The target is a GRAM domain-containing protein from Paenibacillus pini.

Target sequence: MQMKTTGEILLTKPANLFRGMEAVGGKLKITGDRVIFNATRLNVQRDSLEIPMSDIQEVERRNTLRIVPNGITIKLRSGKEYRFVIKDRDQVIELIHNKIGK

Starting nanobody, numbered sequentially along the chain: DVQLVESGGGLVHPGGSLRLSCAASGRTSSLGSMGWFRQAPGKDREFVAAISLRSGNTYYADSVQGRFTISRDNDKNSVYLQMNSLKPEDTAVYYCAAVPYALVSDDSSFWFYWGRGTQVTVSS

A model of the two together, with the target as the first chain:
Amino acid sequence: MQMKTTGEILLTKPANLFRGMEAVGGKLKITGDRVIFNATRLNVQRDSLEIPMSDIQEVERRNTLRIVPNGITIKLRSGKEYRFVIKDRDQVIELIHNKIGK
Amino acid sequence: DVQLVESGGGLVHPGGSLRLSCAASGRTSSLGSMGWFRQAPGKDREFVAAISLRSGNTYYADSVQGRFTISRDNDKNSVYLQMNSLKPEDTAVYYCAAVPYALVSDDSSFWFYWGRGTQVTVSS
């Protein structure tokens, strides 16, 4: 039986997660083995998203609508993509790349 | 670009009502959400209410839920904040804000366009 280790949070940034054409604000957190997003309490379903680093194929810069800076796309090996707008996106990209070997 | 102009602020007694207006001009067709933030002296700017210009969905801070109503008039590129049952704690400068996508967030740093603000004072 392998105990689940509570990951040390390496970085927390304000972020918006896109759900289609609508974005939901919250916090993006990076641990040694996961990217975690927790939506703000303005949503009825206070949804969270948890992405193991092992599932991530790539993270790329993407400016939404050419006028929305600080966008990233996290591409999973499954083909699924998550789009965020994040404060200080380069810091986030660098940390994720370090954890996935890029 | 986009300009936002607030109006309707003023002095009112506790329990009273005010209606704020925010008119947008410029490249307004690109806007996805508009909303209101407020800032009391010595405090951080805090979220009040927002409306998606595409869906009409509305969102409120807990402190104003049930007392304030945000609405829109897309033909006039305007949003309104009806403020009822006003309390001294509602005293603040109220800022209109907008962003070029539909956004559900209370974090002011993600809102792109801001008005200059309108003072609301609730005084006994």
């Amino acid at each position: 039986m392998q105990m689940k280790t509570t990951g040390e949070i390496l970085l927390t940034k304000p972020a918006n997660l896109f759900r289609g054409m609508e974005a939901v604000g919250g916090k993006l957190k990076i641990t040694g083995d996961r990217v975690i997003f927790n939506a703000t309490r303005l949503n009825v379903q206070r949804d969270s998203l948890e992405i193991p680093m092992s599932d991530i194929q790539e993270v790329e810069r993407r400016n939404t609508l050419r006028i929305v800076p600080n966008g990233i796309t996290i591409k999973l090996r499954s083909g699924k993509e998550y789009r965020f707008v994040i404060k200080d996106r380069d810091q986030v990209i660098e940390l994720i790349h370090n954890k996935i070997g890029k | 670009d986009v300009q936002l102009v607030e109006s309707g602020g003023g002095l009112v007694h506790p329990g009273g009502s005010l209606r704020l207006s925010c008119a947008a001009s410029g490249r307004t067709s690109s806007l996805g959400s508009m909303g209101w933030f407020r800032q009391a002296p010595g405090k951080d700017r805090e979220f009040v209410a927002a409306i998606s210009l595409r869906s009409g969905n509305t969102y409120y801070a807990d402190s104003v839920q049930g007392r304030f109503t945000i609405s829109r008039d897309n033909d006039k590129n305007s949003v309104y904040l009806q403020m009822n049952s006003l309390k001294p704690e509602d005293t603040a400068v109220y800022y209109c804000a907008a962003v070029p996508y539909a956004l559900v967030s209370d974090d002011s740093s993600f809102w792109f366009y801001w008005g200059r603000g309108t003072q609301v004072t609730v005084s006994s």

All structures and binding effects described here are predictions drawn from modelled interfaces, not measurements.

## F110M

With F110M in CDR3, predicted affinity rises. Methionine keeps the phenylalanine's packing against target P14, A15, N16 and V85 but loses K87, while binder D107 gains a salt bridge to target K27. A flexible hydrophobic side chain may let the loop settle more comfortably. This mutant becomes the parent sequence.

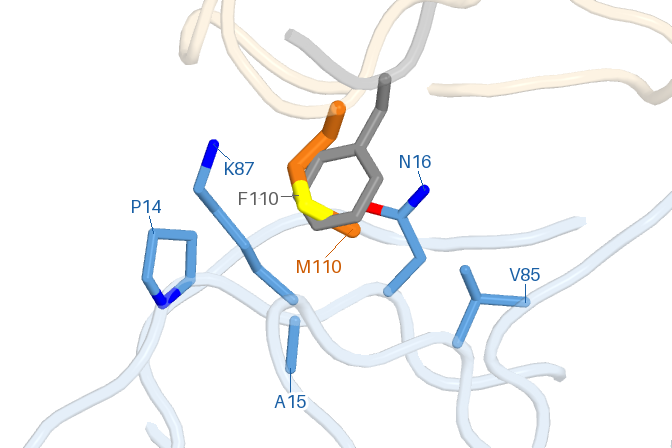
F110M beside target P14, A15, N16, V85 and K87, with the old side chain gray, the new one orange and target residues blue. The close-ups each come from a single predicted structure, whose polar contacts are dashed; some don't hold up in repeat predictions, and the text doesn't count them.

## V99I, L103P, S105N and F112L

Together, V99I, L103P, S105N and F112L make predicted affinity fall sharply, leaving no reliable binding pose. In the parent sequence, L103 rests on target N16 and A23, and F112 on V68 and P69. Proline could distort the loop, but these four CDR3 mutations cannot be separated here.

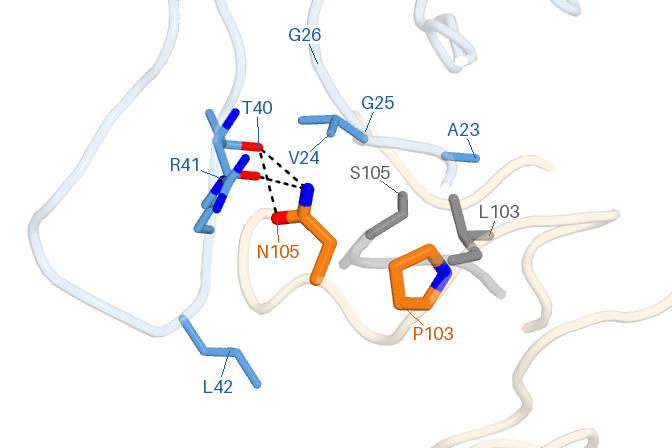
S105N and L103P near target A23 through G26 and T40 through L42.

## S105H

S105H alone brings a steep fall in predicted affinity, and no convincing complex forms. The serine only grazes target N16, G25, T40 and L42, so an imidazole ring may be too bulky for the space between them.

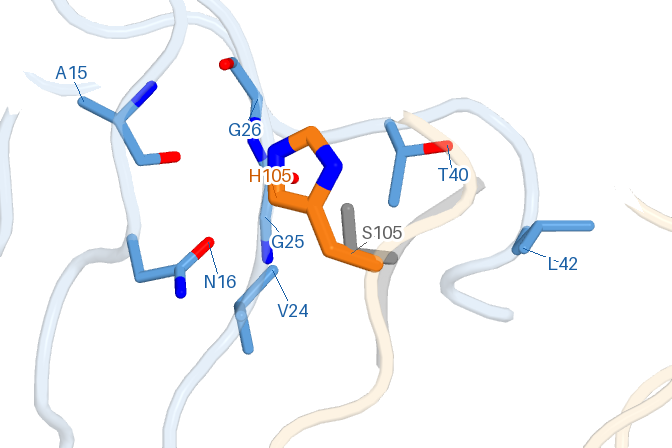
S105H, overlaid on the parent pose, near target N16, G25, T40 and L42.

## A102G

Predicted affinity falls far with A102G, and the pose becomes uncertain. The alanine packs against target E22 and forms a backbone hydrogen bond with A23. Glycine can make that bond too, but losing the methyl group may loosen the loop in this parent sequence.

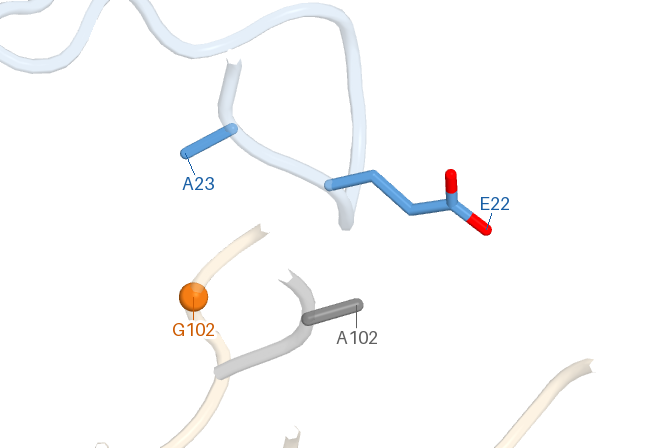
A102G, overlaid on the parent pose, beside target E22 and A23.

## S52L, A102S, D106P and M110F

The mutant carrying S52L, A102S, D106P and M110F falls greatly in predicted affinity and has no dependable pose. Proline removes the aspartate that hydrogen-bonds to target T40 and leans on L42, and M110F undoes the earlier gain. Either could contribute, as could the mutations at 52 and 102.

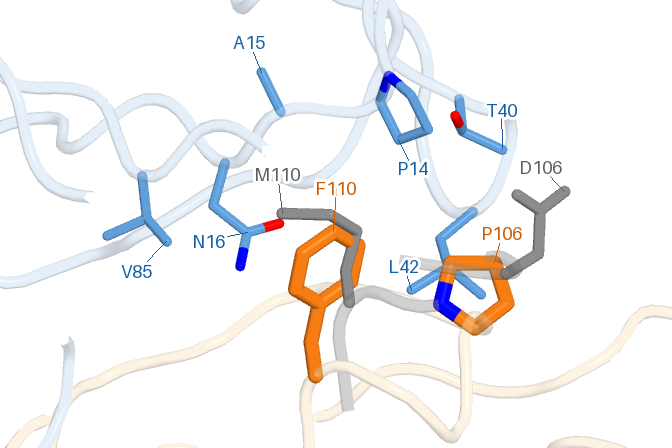
M110F and D106P near target P14, N16, T40, L42 and V85.

## L103T

L103T sends predicted affinity sharply down, with no trustworthy pose. Leucine lies across target N16 and A23. Threonine, shorter, polar and branched close to the backbone, probably cannot cover the same surface.

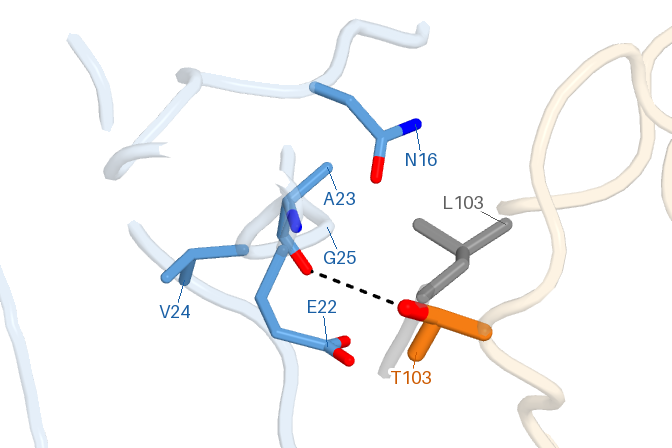
L103T beside target N16 and E22 through G25.

## R54F, V104I, S105T and M110N

Combining R54F, V104I, S105T and M110N causes a large fall in predicted affinity, and the pose is unresolved. M110N puts a polar amide where methionine covered target P14, A15 and V85, a plausible cost. The other mutations, including the loss of a faint contact between R54 and target M21, may share responsibility.

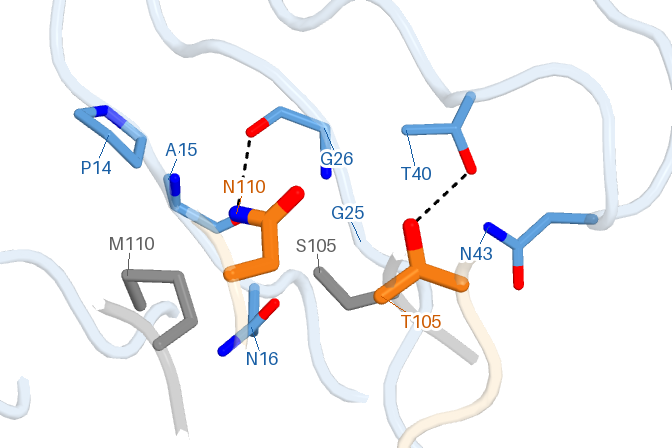
M110N and S105T near target P14, A15, N16, G25 and T40.

## Y59H and Y101M

Under Y59H and Y101M, predicted affinity falls steeply and no clear pose remains. Y59 in CDR2 merely brushes target L42, whereas Y101 hydrogen-bonds to target N16 and packs against F18, A23 and V68. Methionine offers neither ring nor hydroxyl, making Y101M the likelier cause.

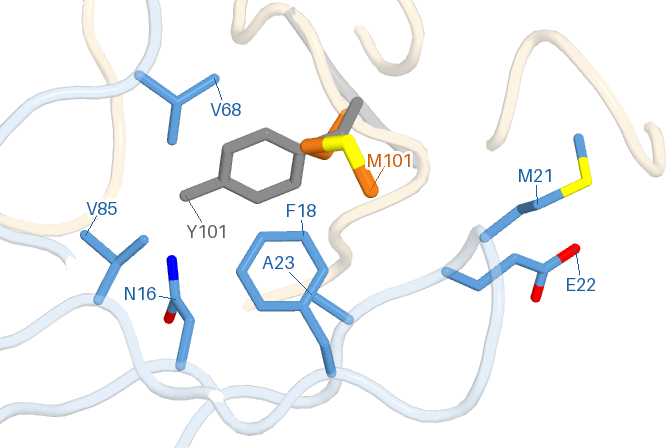
Y101M, overlaid on the parent pose, near target N16, F18, A23 and V68.

## L103F and S109D

L103F with S109D lowers predicted affinity severely, without yielding a credible pose. Phenylalanine may fit poorly where leucine meets target N16 and A23. Aspartate adds a charge at a position only lightly touching target P14 and K87, and its separate effect is unknown.

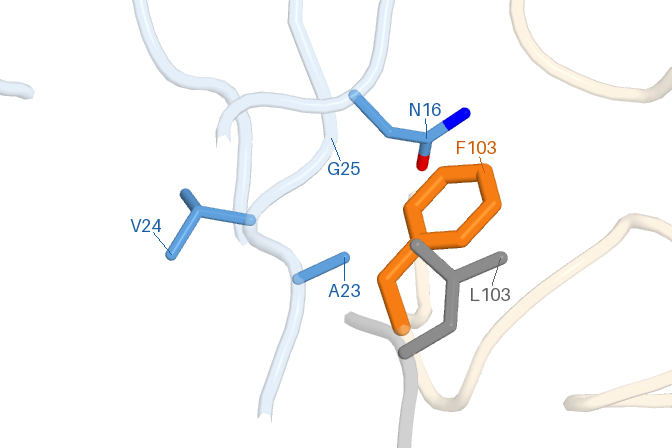
L103F beside target N16, A23, V24 and G25.

## S105N and F112L

For S105N with F112L, predicted affinity rises. Asparagine turns the serine's glancing contacts into a hydrogen bond with target N16 and packing on G25. L112 keeps target P69 but releases V68, and hydrogen bonds from binder V104 to target A23 and binder D106 to target T40 disappear.

The new amide contact may outweigh these losses, although neither mutation is tested alone. The earlier fall with this pair therefore points to V99I, L103P or their interplay with it. Both S105N and F112L enter the parent sequence.

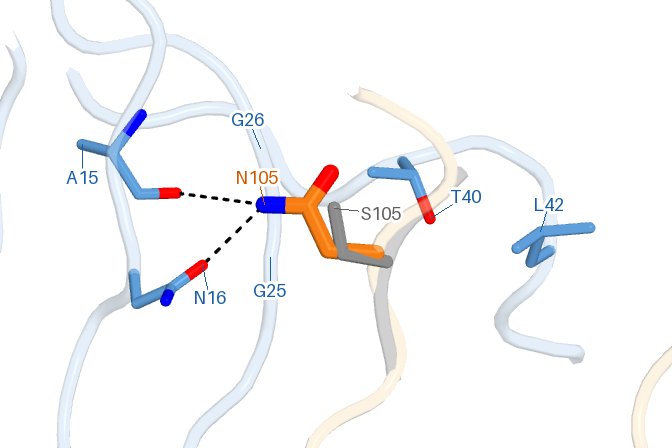
S105N near target N16, G25, T40 and L42.

## S30T, S52L, A102G and Y113F

Predicted affinity rises with S30T, S52L, A102G and Y113F. T30 in CDR1 and L52 in CDR2 make faint new contacts with target I67 and E22, respectively, while F113 loses the tyrosine's light touch on I67. G102 gives up packing on target E22 but keeps its backbone bond to A23, and binder V104 regains its own. Y59 replaces framework F47 against target L42, and binder D107 leaves target P14.

Since A102G alone was harmful in an earlier parent sequence, its effect appears to depend on its surroundings. All four mutations are carried forward, with no single one credited.

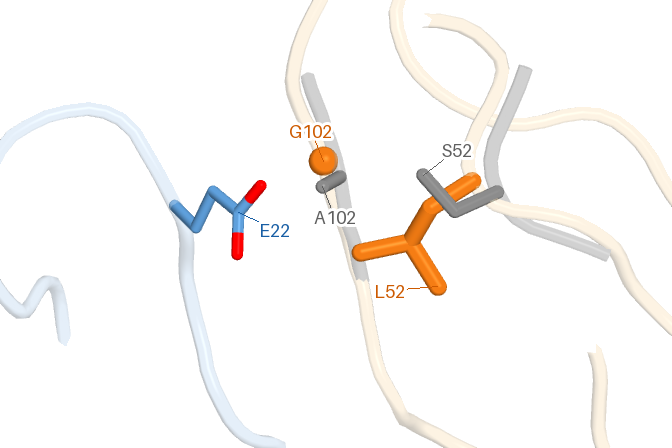
A102G and S52L beside target E22.

## Y101K, G102V, S109Q and M110L

A steep fall in predicted affinity follows Y101K, G102V, S109Q and M110L, along with loss of a reliable pose. Lysine brings charge to the tyrosine's hydrophobic site by target F18 and V68, and valine may crowd the backbone pairing with A23. Neither effect is isolated.

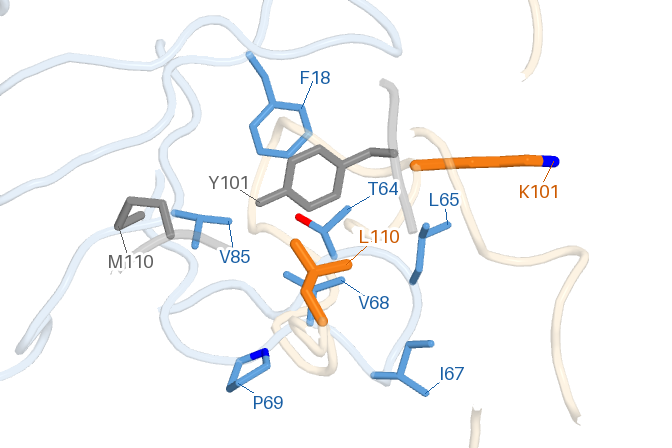
M110L and Y101K, overlaid on the parent pose, near target F18, V68 and V85.

## P100G, V104S, M110F and F113Y

P100G, V104S, M110F and F113Y together cut predicted affinity heavily, leaving the pose in doubt. Glycine removes a rigid ring lying on target I67 and V68, and serine removes hydrophobic bulk from target L42. A floppier, less well packed loop is a plausible explanation.

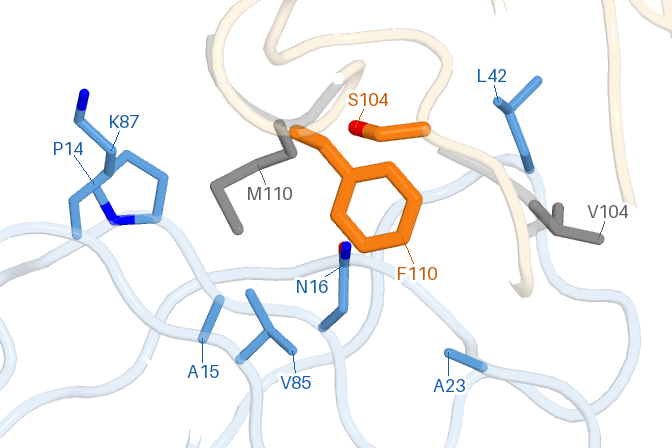
M110F and V104S, overlaid on the parent pose, near target P14, A23, L42 and V85.

## V104I

V104I leaves predicted affinity essentially unchanged. Isoleucine preserves the backbone hydrogen bonds with target A23 and G25 and the packing on L42. Its extra carbon seems to add nothing, and the parent sequence keeps valine.

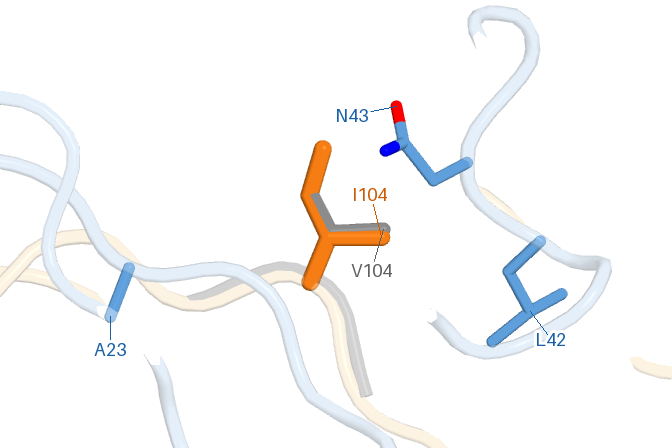
V104I beside target A23, L42 and N43.

## Y101D, D106A, S109Y and L112F

With Y101D, D106A, S109Y and L112F, predicted affinity falls drastically and no stable pose emerges. Aspartate cannot replace the tyrosine ring against target F18 and V68, and burying its charge would be costly. Altered packing on target L42 and P69, from D106A and L112F, may also matter.

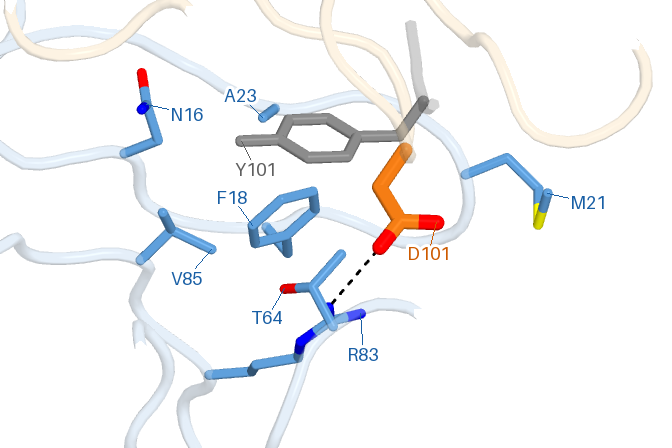
Y101D near target N16, F18, A23 and V85.

## G102H and L103I

The pair G102H and L103I makes predicted affinity fall markedly. I103 adds target V24 and G25 to the leucine's contacts, and binder N105 gains hydrogen bonds to the backbone of target A15 and G26. However, H102 scarcely reaches target A23, Y101 loses its packing there, and the backbone bonds from binder 102 and 104 to target A23 and G25 vanish. The added contacts apparently cannot replace that pairing.

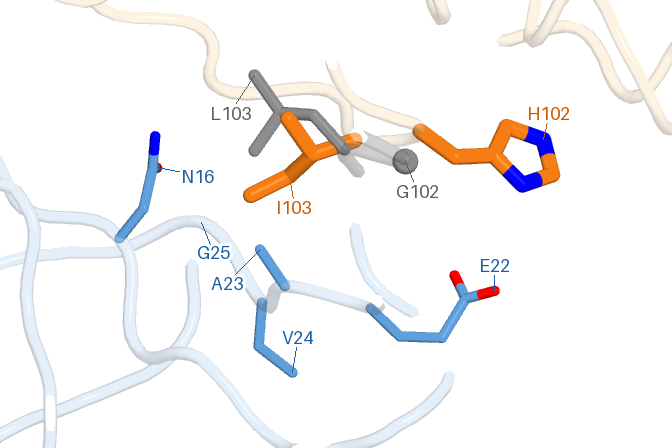
L103I and G102H beside target N16 and E22 through G25.

## G102E and F113I

Predicted affinity falls with G102E and F113I. Position 113 makes no lasting target contact either way, while E102 trades the backbone bond with target A23 for a marginal touch. Its negative charge may also be unwelcome near target E22. The parent sequence stands.

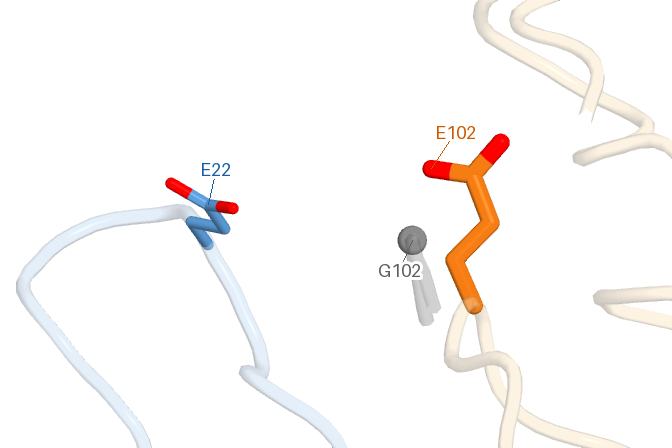
G102E beside target E22.

## What the target favors

The best design carries S30T, S52L, A102G, S105N, M110 in place of F110, F112L and Y113F. Its predicted affinity is far above that of the start, and its interface is modelled with confidence.

Final sequence: DVQLVESGGGLVHPGGSLRLSCAASGRTSTLGSMGWFRQAPGKDREFVAAILLRSGNTYYADSVQGRFTISRDNDKNSVYLQMNSLKPEDTAVYYCAAVPYGLVNDDSSMWLFWGRGTQVTVSS

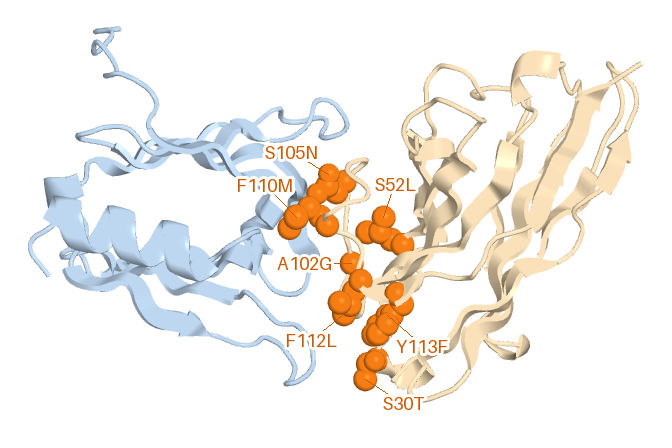
The final complex, with the target pale blue, the binder pale orange and side chains that differ from the start as orange spheres.

The predictions favor a CDR3 whose backbone pairs with target A23 and G25 through positions 102 and 104. Position 102 suits alanine or, in the right context, glycine, while 104 accepts valine or isoleucine against target L42. Around this core, the preferred side chains are tyrosine at 101 for target N16, F18 and V68, leucine at 103 for N16 and A23, and methionine at 110 for the patch around P14 and V85. Asparagine at 105 and aspartate at 107 supply polar links to target N16 and K27, while binder P100 and L112 cover the target loop from I67 to P69.

The predictions argue against bulk or charge at 102, histidine at 105, and replacing Y101 or L103, although much of this evidence comes from combined mutations. Above all, they disfavor gaining side-chain contacts at the expense of the backbone pairing.